How does a small helical protein hold on to a surface made largely of loops and studded with prolines? Proline rings offer nonpolar faces to lean against but no hydrogen bond donor, so a binder must match their shape and find polar partners in the backbone and charged side chains nearby. This is the problem posed by our site on an amino acid decarboxylase from Streptomyces.

The target sequence, possibly a single domain of the enzyme: MLPREAFFAAVERVPAERAAGRISAEMISPCPPGVPVVAPGEVITEEVLDYLRSGVEHGVLIPDAADPSVRTLRVVARD

The starting design, a 71-residue minibinder: SLQYDIELVEFYANSAVKNYKKMRNKMSVKSFKKSIKLTLKVIKKKFKDPKLIDYFYDMVNEFSKKYKVKW

A model of the two together, with the target as the first chain:
């Protein structure tokens, strides 16, 4: 799925523990360092989710996430 | 596909500039420039087309103008 297509698709907000294997509808770049870990149209992996959870626990900011705690993630709806 | 790669690079550049604007009181210009260089390393690993590096810089400059960010 193209990044713009995913960004503007119908969105489902899911708990992070159910996000693996879903297509991200949002851009996520934890700061520091300010480097993308997933973009719209990419498949969310368990590795990415573990990285994000660890980051938030250690005070990393995620200014582009709709839910800064990353307890939920915006994914492309399965409909 | 090249369209997929182009759109991904656009999102990378937009995120970098927009987040720097949001975080100016917590993020120095030096840290922003470092985030750009590290993002380029991600682009180099993901894509095999060196023209995407030039495009990323072009988009960073375009989004800097759009969001009125100086660096």
């Amino acid at each position: 799925m193209l990044p713009r297509e995913a960004f503007f698709a119908a969105v489902e907000r899911v708990p992070a523990e159910r996000a693996a294997g879903r297509i991200s509808a949002e851009m996520i770049s934890p700061c520091p360092p300010g480097v993308p870990v997933v973009a719209p149209g990419e498949v969310i992996t368990e590795e990415v989710l573990d990285y994000l959870r660890s980051g938030v626990e250690h005070g990393v900011l995620i200014p582009d996430a709709a839910d800064p705690s990353v307890r939920t993630l915006r994914v492309v709806a399965r409909d | 596909s090249l369209q997929y790669d182009i759109e991904l690079v656009e999102f990378y550049a937009n995120s970098a500039v927009k987040n720097y604007k949001k975080m100016r009181n917590k993020m120095s210009v030096k840290s922003f420039k470092k985030s750009i260089k590290l993002t380029l390393k991600v682009i180099k690993k993901k894509f095999k087309d060196p023209k995407l590096i030039d495009y990323f810089y072009d988009m960073v400059n375009e989004f800097s103008k759009k969001y009125k960010v100086k660096w």

Every structure and outcome here comes from computational prediction of the interface, and none is measured. Each trial makes swaps in the parent sequence, meaning the best design so far, and is judged against it.

Q: Binder Y12 rests against target M27 and P36, while binder K22, also on helix 1, hydrogen bonds to the backbone of target P63. Would Y12F with K22I make the binder better?

A: Probably not; it looks worse in the prediction. F12 keeps the same neighbours, and I22 touches target P63 without the hydrogen bond. Losing that bond is a plausible cost, though the missing tyrosine hydroxyl may also matter.

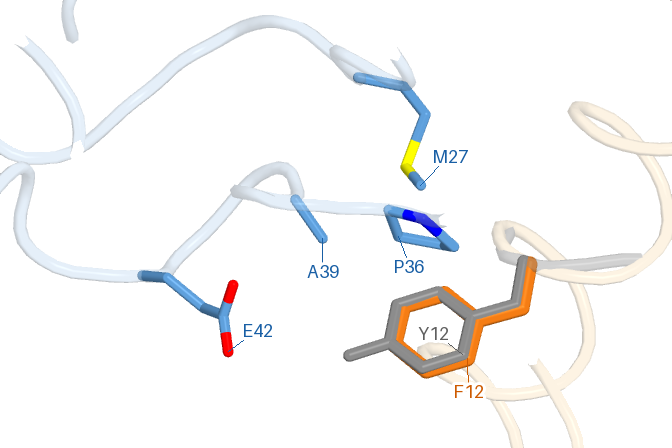
Y12F beside target M27, P36, A39 and E42, with the old side chain gray, the new one orange and target residues blue. Only one of the repeated predictions is pictured each time, with dashes for its possible hydrogen bonds; a bond that most other predictions lack is treated as absent in the text.

Q: Binder F11, on helix 1, nestles among target P3, R4, F7 and P40, and binder L38, on helix 2, meets target V35. How would you describe the impact of F11A with L38E on binding?

A: Strongly negative, by prediction. The variant cannot be placed reliably on the target, so its contacts are unknown. Removing a large ring and putting a charge beside a valine could each undermine nonpolar packing.

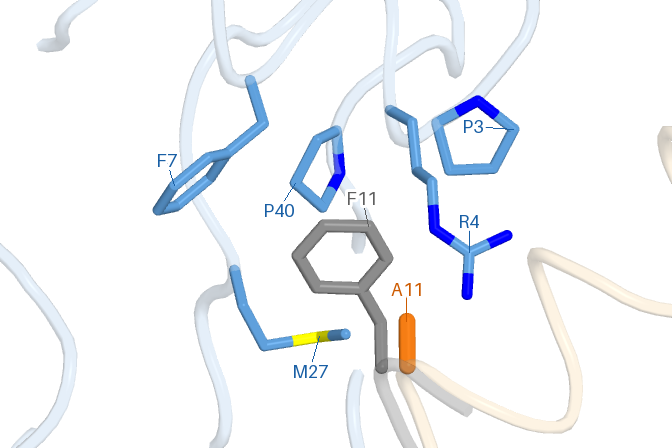
F11A among target P3, R4, F7, M27 and P40.

Q: Suppose both rings stay aromatic, at binder position 11 by target F7 and P40, and at position 12 by target M27 and P36. Is F11Y with Y12F better, worse or a tie?

A: Much worse, as modelled. Both rings keep their partners, so contacts alone do not explain it. Y12F also appears in the milder first loss, which casts suspicion on the new hydroxyl at position 11, perhaps awkward in largely nonpolar surroundings.

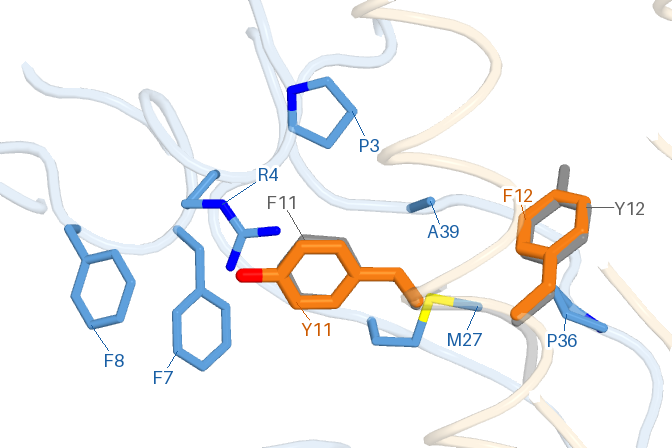
F11Y and Y12F with target P3, R4, F7, F8, M27, P36 and A39.

Q: Binder Y12 covers target M27 and P36, and binder L38 lies against target V35. Does exchanging their side chains, Y12L with L38Y, make a better binder?

A: No, the prediction is a far worse one, with no trustworthy bound arrangement. The composition is identical, so the location of the bulk presumably matters: leucine may underfill one spot, or tyrosine crowd the other.

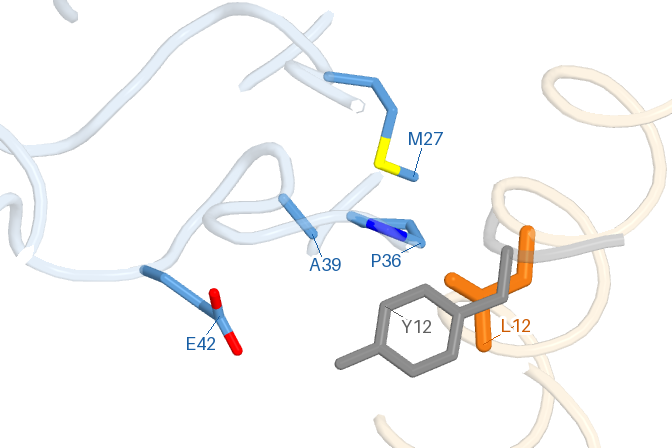
Y12L near target M27, P36, A39 and E42.

Q: Binder S15, on helix 1, touches target M27 and hydrogen bonds to target S29 and D64. Binder I53, on helix 3, has no lasting target contact. Does S15G with I53E reduce affinity?

A: No, predicted affinity seems steady, and the parent sequence stays. Neither new residue engages the target, and binder Y12 trades target M27 for A39. The serine's hydrogen bonds may be worth little over bonds to water, unless other changes offset their loss.

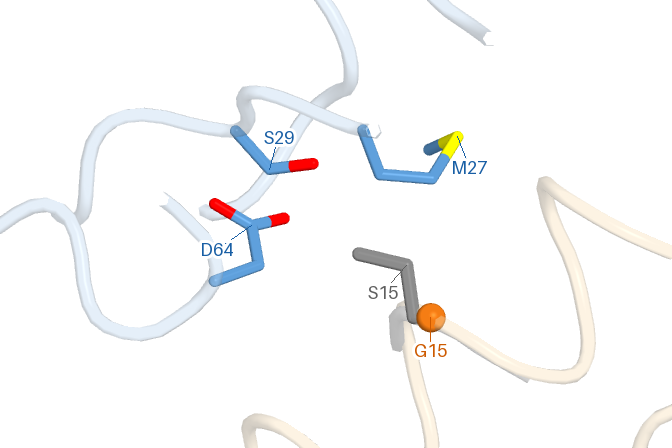
S15G facing target M27, S29 and D64.

Q: Binder E7, on helix 1, lies along target P3 and R4 and hydrogen bonds to the R4 backbone. Binder T39, on helix 2, meets target P36. Is E7W with T39M positive, negative or null for affinity?

A: Sharply negative, the calculation suggests, and no dependable pose emerges. Tryptophan cannot accept a hydrogen bond as glutamate does, and methionine needs more room than threonine. Either could be responsible.

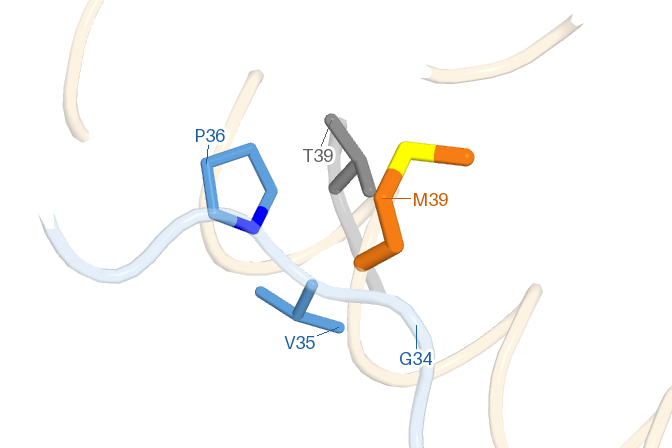
T39M laid onto the parent sequence's pose, beside target G34, V35 and P36.

Q: Binder M23, at the end of helix 1, fits against target C31, L61 and P63, while binder M59, on helix 3, makes no regular contact. Would M23Y with M59L improve the binder?

A: Probably not; the computed result is worse. Y23 keeps target L61 and P63 but misses C31, and binder K22 loses its backbone hydrogen bond. A rigid ring may fit less well than flexible methionine, although L59, still off the interface, could contribute.

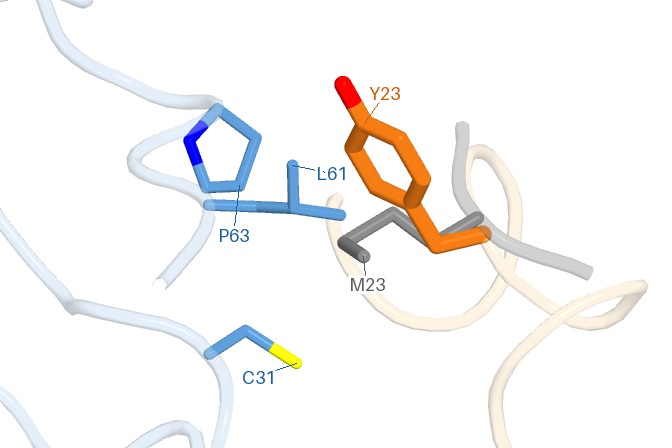
M23Y with target C31, L61 and P63.

Q: Binder K48 sits in a loop and K51 in helix 3, neither in steady touch with the target. What impact would K48N with K51D have on binding?

A: Positive, by prediction, and both swaps enter the parent sequence. The contacts do not show why: neither new residue engages the target, and binder T39 slackens against target P36. Reducing the positive charge of this lysine-rich binder may ease internal repulsion, and aspartate often suits the start of a helix.

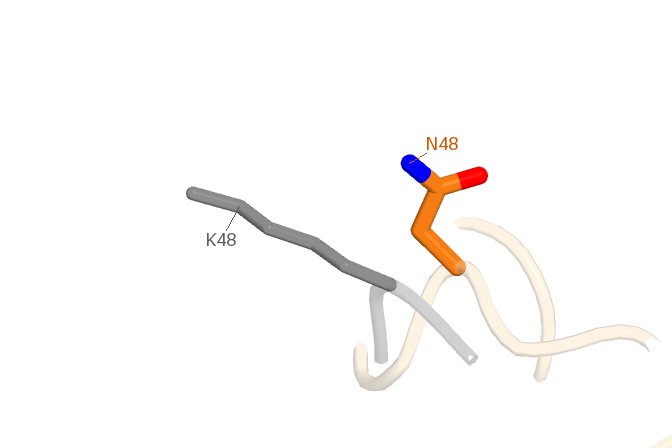
K48N, with no target residue close enough to draw.

Q: Binder K26, in a loop, grazes target L61, and binder T39 now only brushes target G34, V35 and P36. Would you tag K26F with T39F as better, worse or a tie?

A: Worse by a wide predicted margin, with no convincing placement on the target. A light contact need not mean there is room for a ring, and either phenylalanine might disturb the fit.

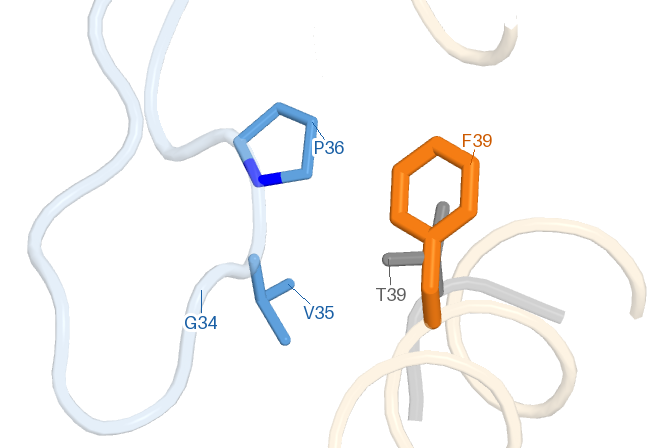
T39F superimposed on the parent sequence's pose, near target G34, V35 and P36.

Q: Binder F11 now contacts target M27 as well as P3, R4, F7 and P40, and binder M23 still meets target C31, L61 and P63. Does F11L with M23W give a better binder?

A: No, a much worse one is predicted, and its pose is uncertain. Both positions stay hydrophobic, which suggests that shape matters too. Leucine may be too small, tryptophan too large, or both.

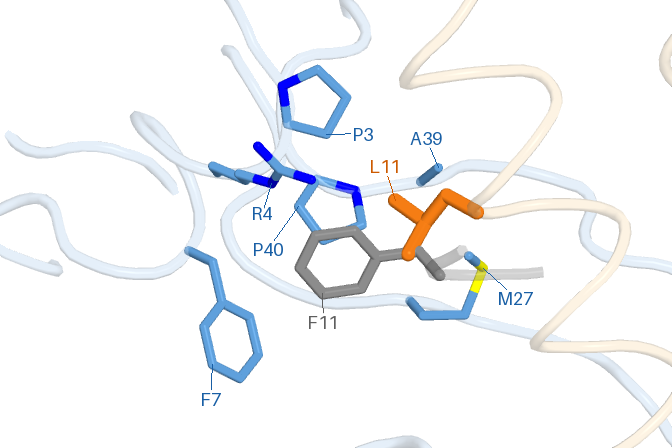
F11L among target P3, R4, F7, M27, A39 and P40.

Q: Binder N19, on helix 1, sits against target P63 and D64 and hydrogen bonds to D64. Binder T39 skims target G34 through P36. Does N19F with T39Y reduce affinity?

A: Yes, predicted affinity falls steeply, and the binder finds no reliable seat. Phenylalanine offers the target aspartate no hydrogen bond, and tyrosine may crowd the target loop. Every enlargement of position 39 so far accompanies a large loss, but always alongside another swap.

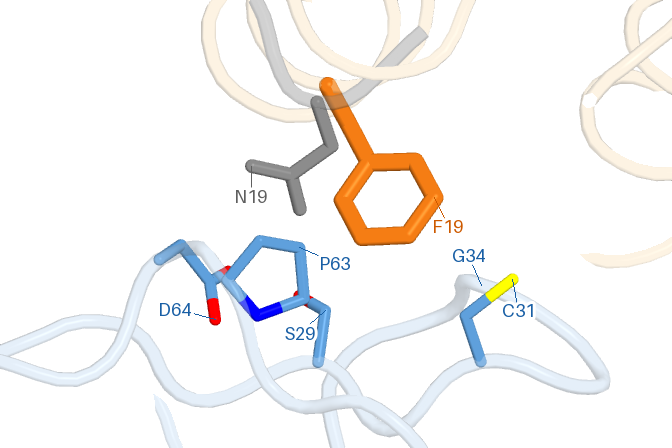
N19F near target S29, C31, G34, P63 and D64.

Q: Binder R24, in a loop, has no persistent target contact, and binder V42, on helix 2, just reaches target V35. How would you rate R24K with V42L for affinity?

A: Positive, as computed, and both swaps carry forward in the parent sequence. K24 stays off the interface, while L42 lightly touches target P36 as well as V35. Leucine's longer reach may suit this nonpolar patch, but neither swap is tested alone.

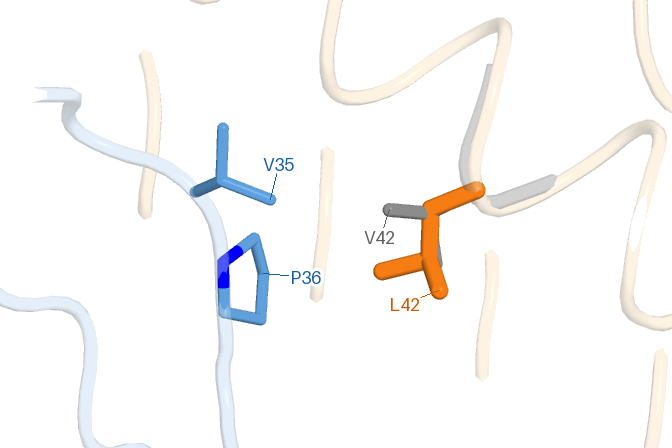
V42L beside target V35 and P36.

Q: Binder Q3, early in helix 1, leans on target L2, and binder F11 spans target P3, R4, F7, M27 and P40. Would Q3E with F11L make the binder better?

A: Probably not; it looks far worse in the model. E3 still meets target L2, but L11 retains only target P3 and P40. Leucine apparently cannot cover what the flat ring covers, though the added charge at position 3 may share the blame.

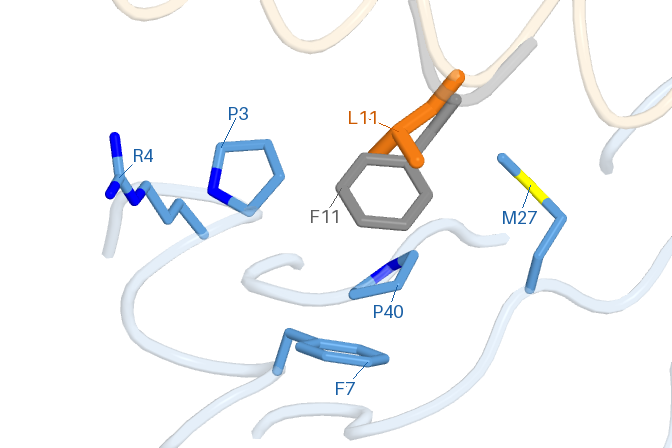
F11L with target P3, R4, F7, M27 and P40.

Q: Binder F56 and V60 lie on helix 3, without sustained target contacts. How would F56G with V60I affect binding?

A: Negatively, according to the prediction. Neither replacement engages the target, yet binder Y12 loses target M27, while binder S15 gains a hydrogen bond to target S29. Glycine removes bulk and favors helices poorly, so a less well supported fold is one possible reason.

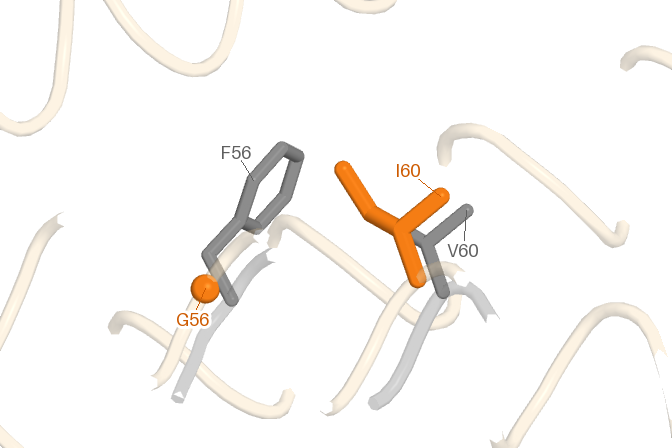
F56G and V60I, with no target residue near enough to show.

Q: Binder E7 holds target P3 and R4, including the R4 backbone, and one turn along, binder F11 fills the patch around target F7. Is E7M with F11G better, worse or a tie?

A: Far worse, as predicted. M7 moves to target F7 and lacks the backbone bond, while G11 scarcely reaches target M27. Binder Q3, L8 and S15 also lose their packing against target L2, P3 and M27, respectively, suggesting that much of helix 1 is unsettled.

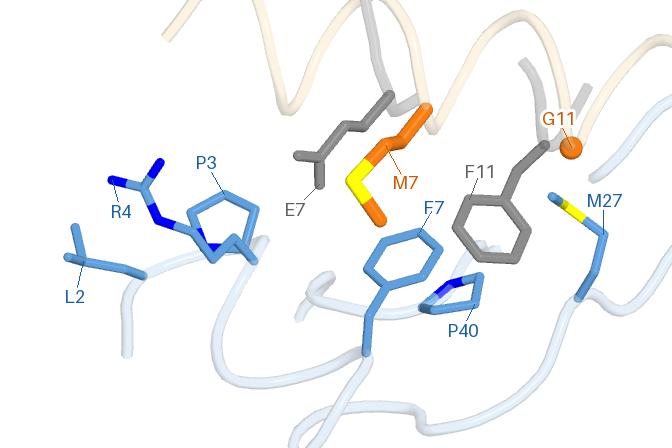
F11G and E7M with target L2, P3, R4, F7, M27 and P40.

Q: Binder Y4, on helix 1, lies across target M1, L2 and P3, next to the patch that binder F11 occupies. Does Y4S with F11V make this a better binder?

A: No, it is predicted to be much worse, and no credible pose results. Both swaps replace broad rings with short side chains, probably stripping away surface that covers the target's N-terminal region.

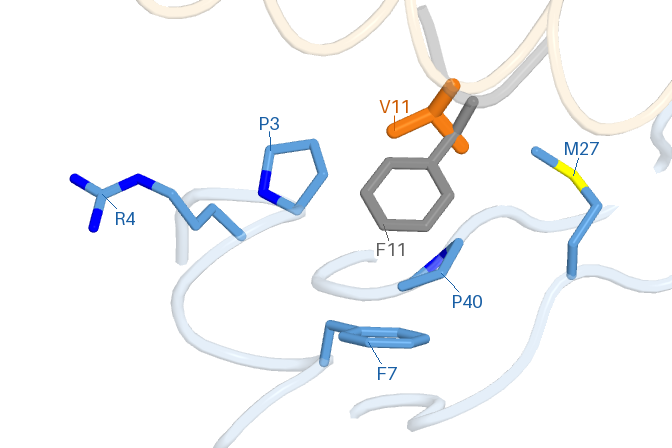
F11V among target P3, R4, F7, M27 and P40.

Q: Neither binder N14, on helix 1, nor binder I53, on helix 3, keeps contact with the target. Does N14L with I53E reduce affinity?

A: Yes, modelled affinity seems to decrease. The new residues stay off the interface, while binder L8 gains contact with target E42 and binder S15 bonds to target S29, so contacts do not explain the loss. I53E appears in the earlier tie, which hints at N14L, but the parent sequence and companion swap differ.

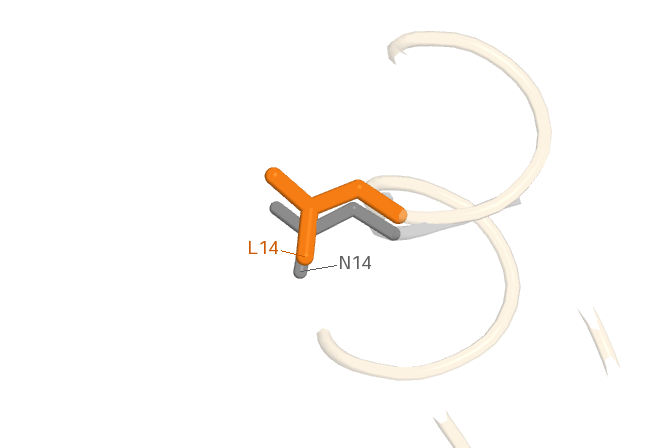
N14L, with no target residue within drawing range.

The best design overall carries R24K, V42L, K48N and K51D. It is predicted to be far better than the start, and its interface is modelled with confidence.

Its sequence: SLQYDIELVEFYANSAVKNYKKMKNKMSVKSFKKSIKLTLKLIKKKFNDPDLIDYFYDMVNEFSKKYKVKW

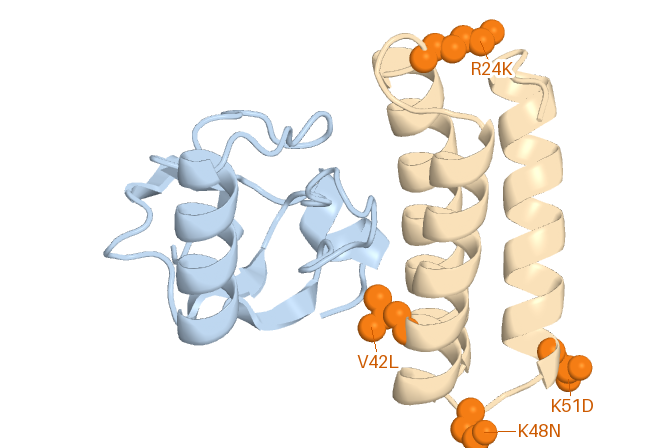
The whole final complex, with the target pale blue, the binder pale orange and side chains that differ from the start as orange spheres.

So what does this target want? The predictions favor a helix 1 that lays aromatic rings against its prolines and their neighbours. The strongest case is binder F11, against target P3, R4, F7, M27 and P40: every variant replacing it fares far worse, even with tyrosine or leucine, although each carries a second swap. Binder Y4 covers the target's N-terminus, Y12 covers target M27 and P36, and flexible M23 fits target C31, L61 and P63.

Around that packing, the favored designs keep a hydrogen bond acceptor at binder E7 for the target R4 backbone, and donors at binder N19 and K22 for target D64 and the P63 backbone. Binder S15 seems more negotiable. Helix 2 supplies aliphatic L38 and L42 near target V35, a small T39, and a salt bridge from K46 to target E42 that no trial tests.

The predictions argue against shrinking the interface rings, putting bulky side chains at binder positions 19, 23 or 39, or introducing glycine at position 56, with the caution that all these lessons come from paired swaps. They favor keeping the central contacts intact and making modest changes around them, such as less positive charge near the start of helix 3 and a slightly longer aliphatic reach from helix 2.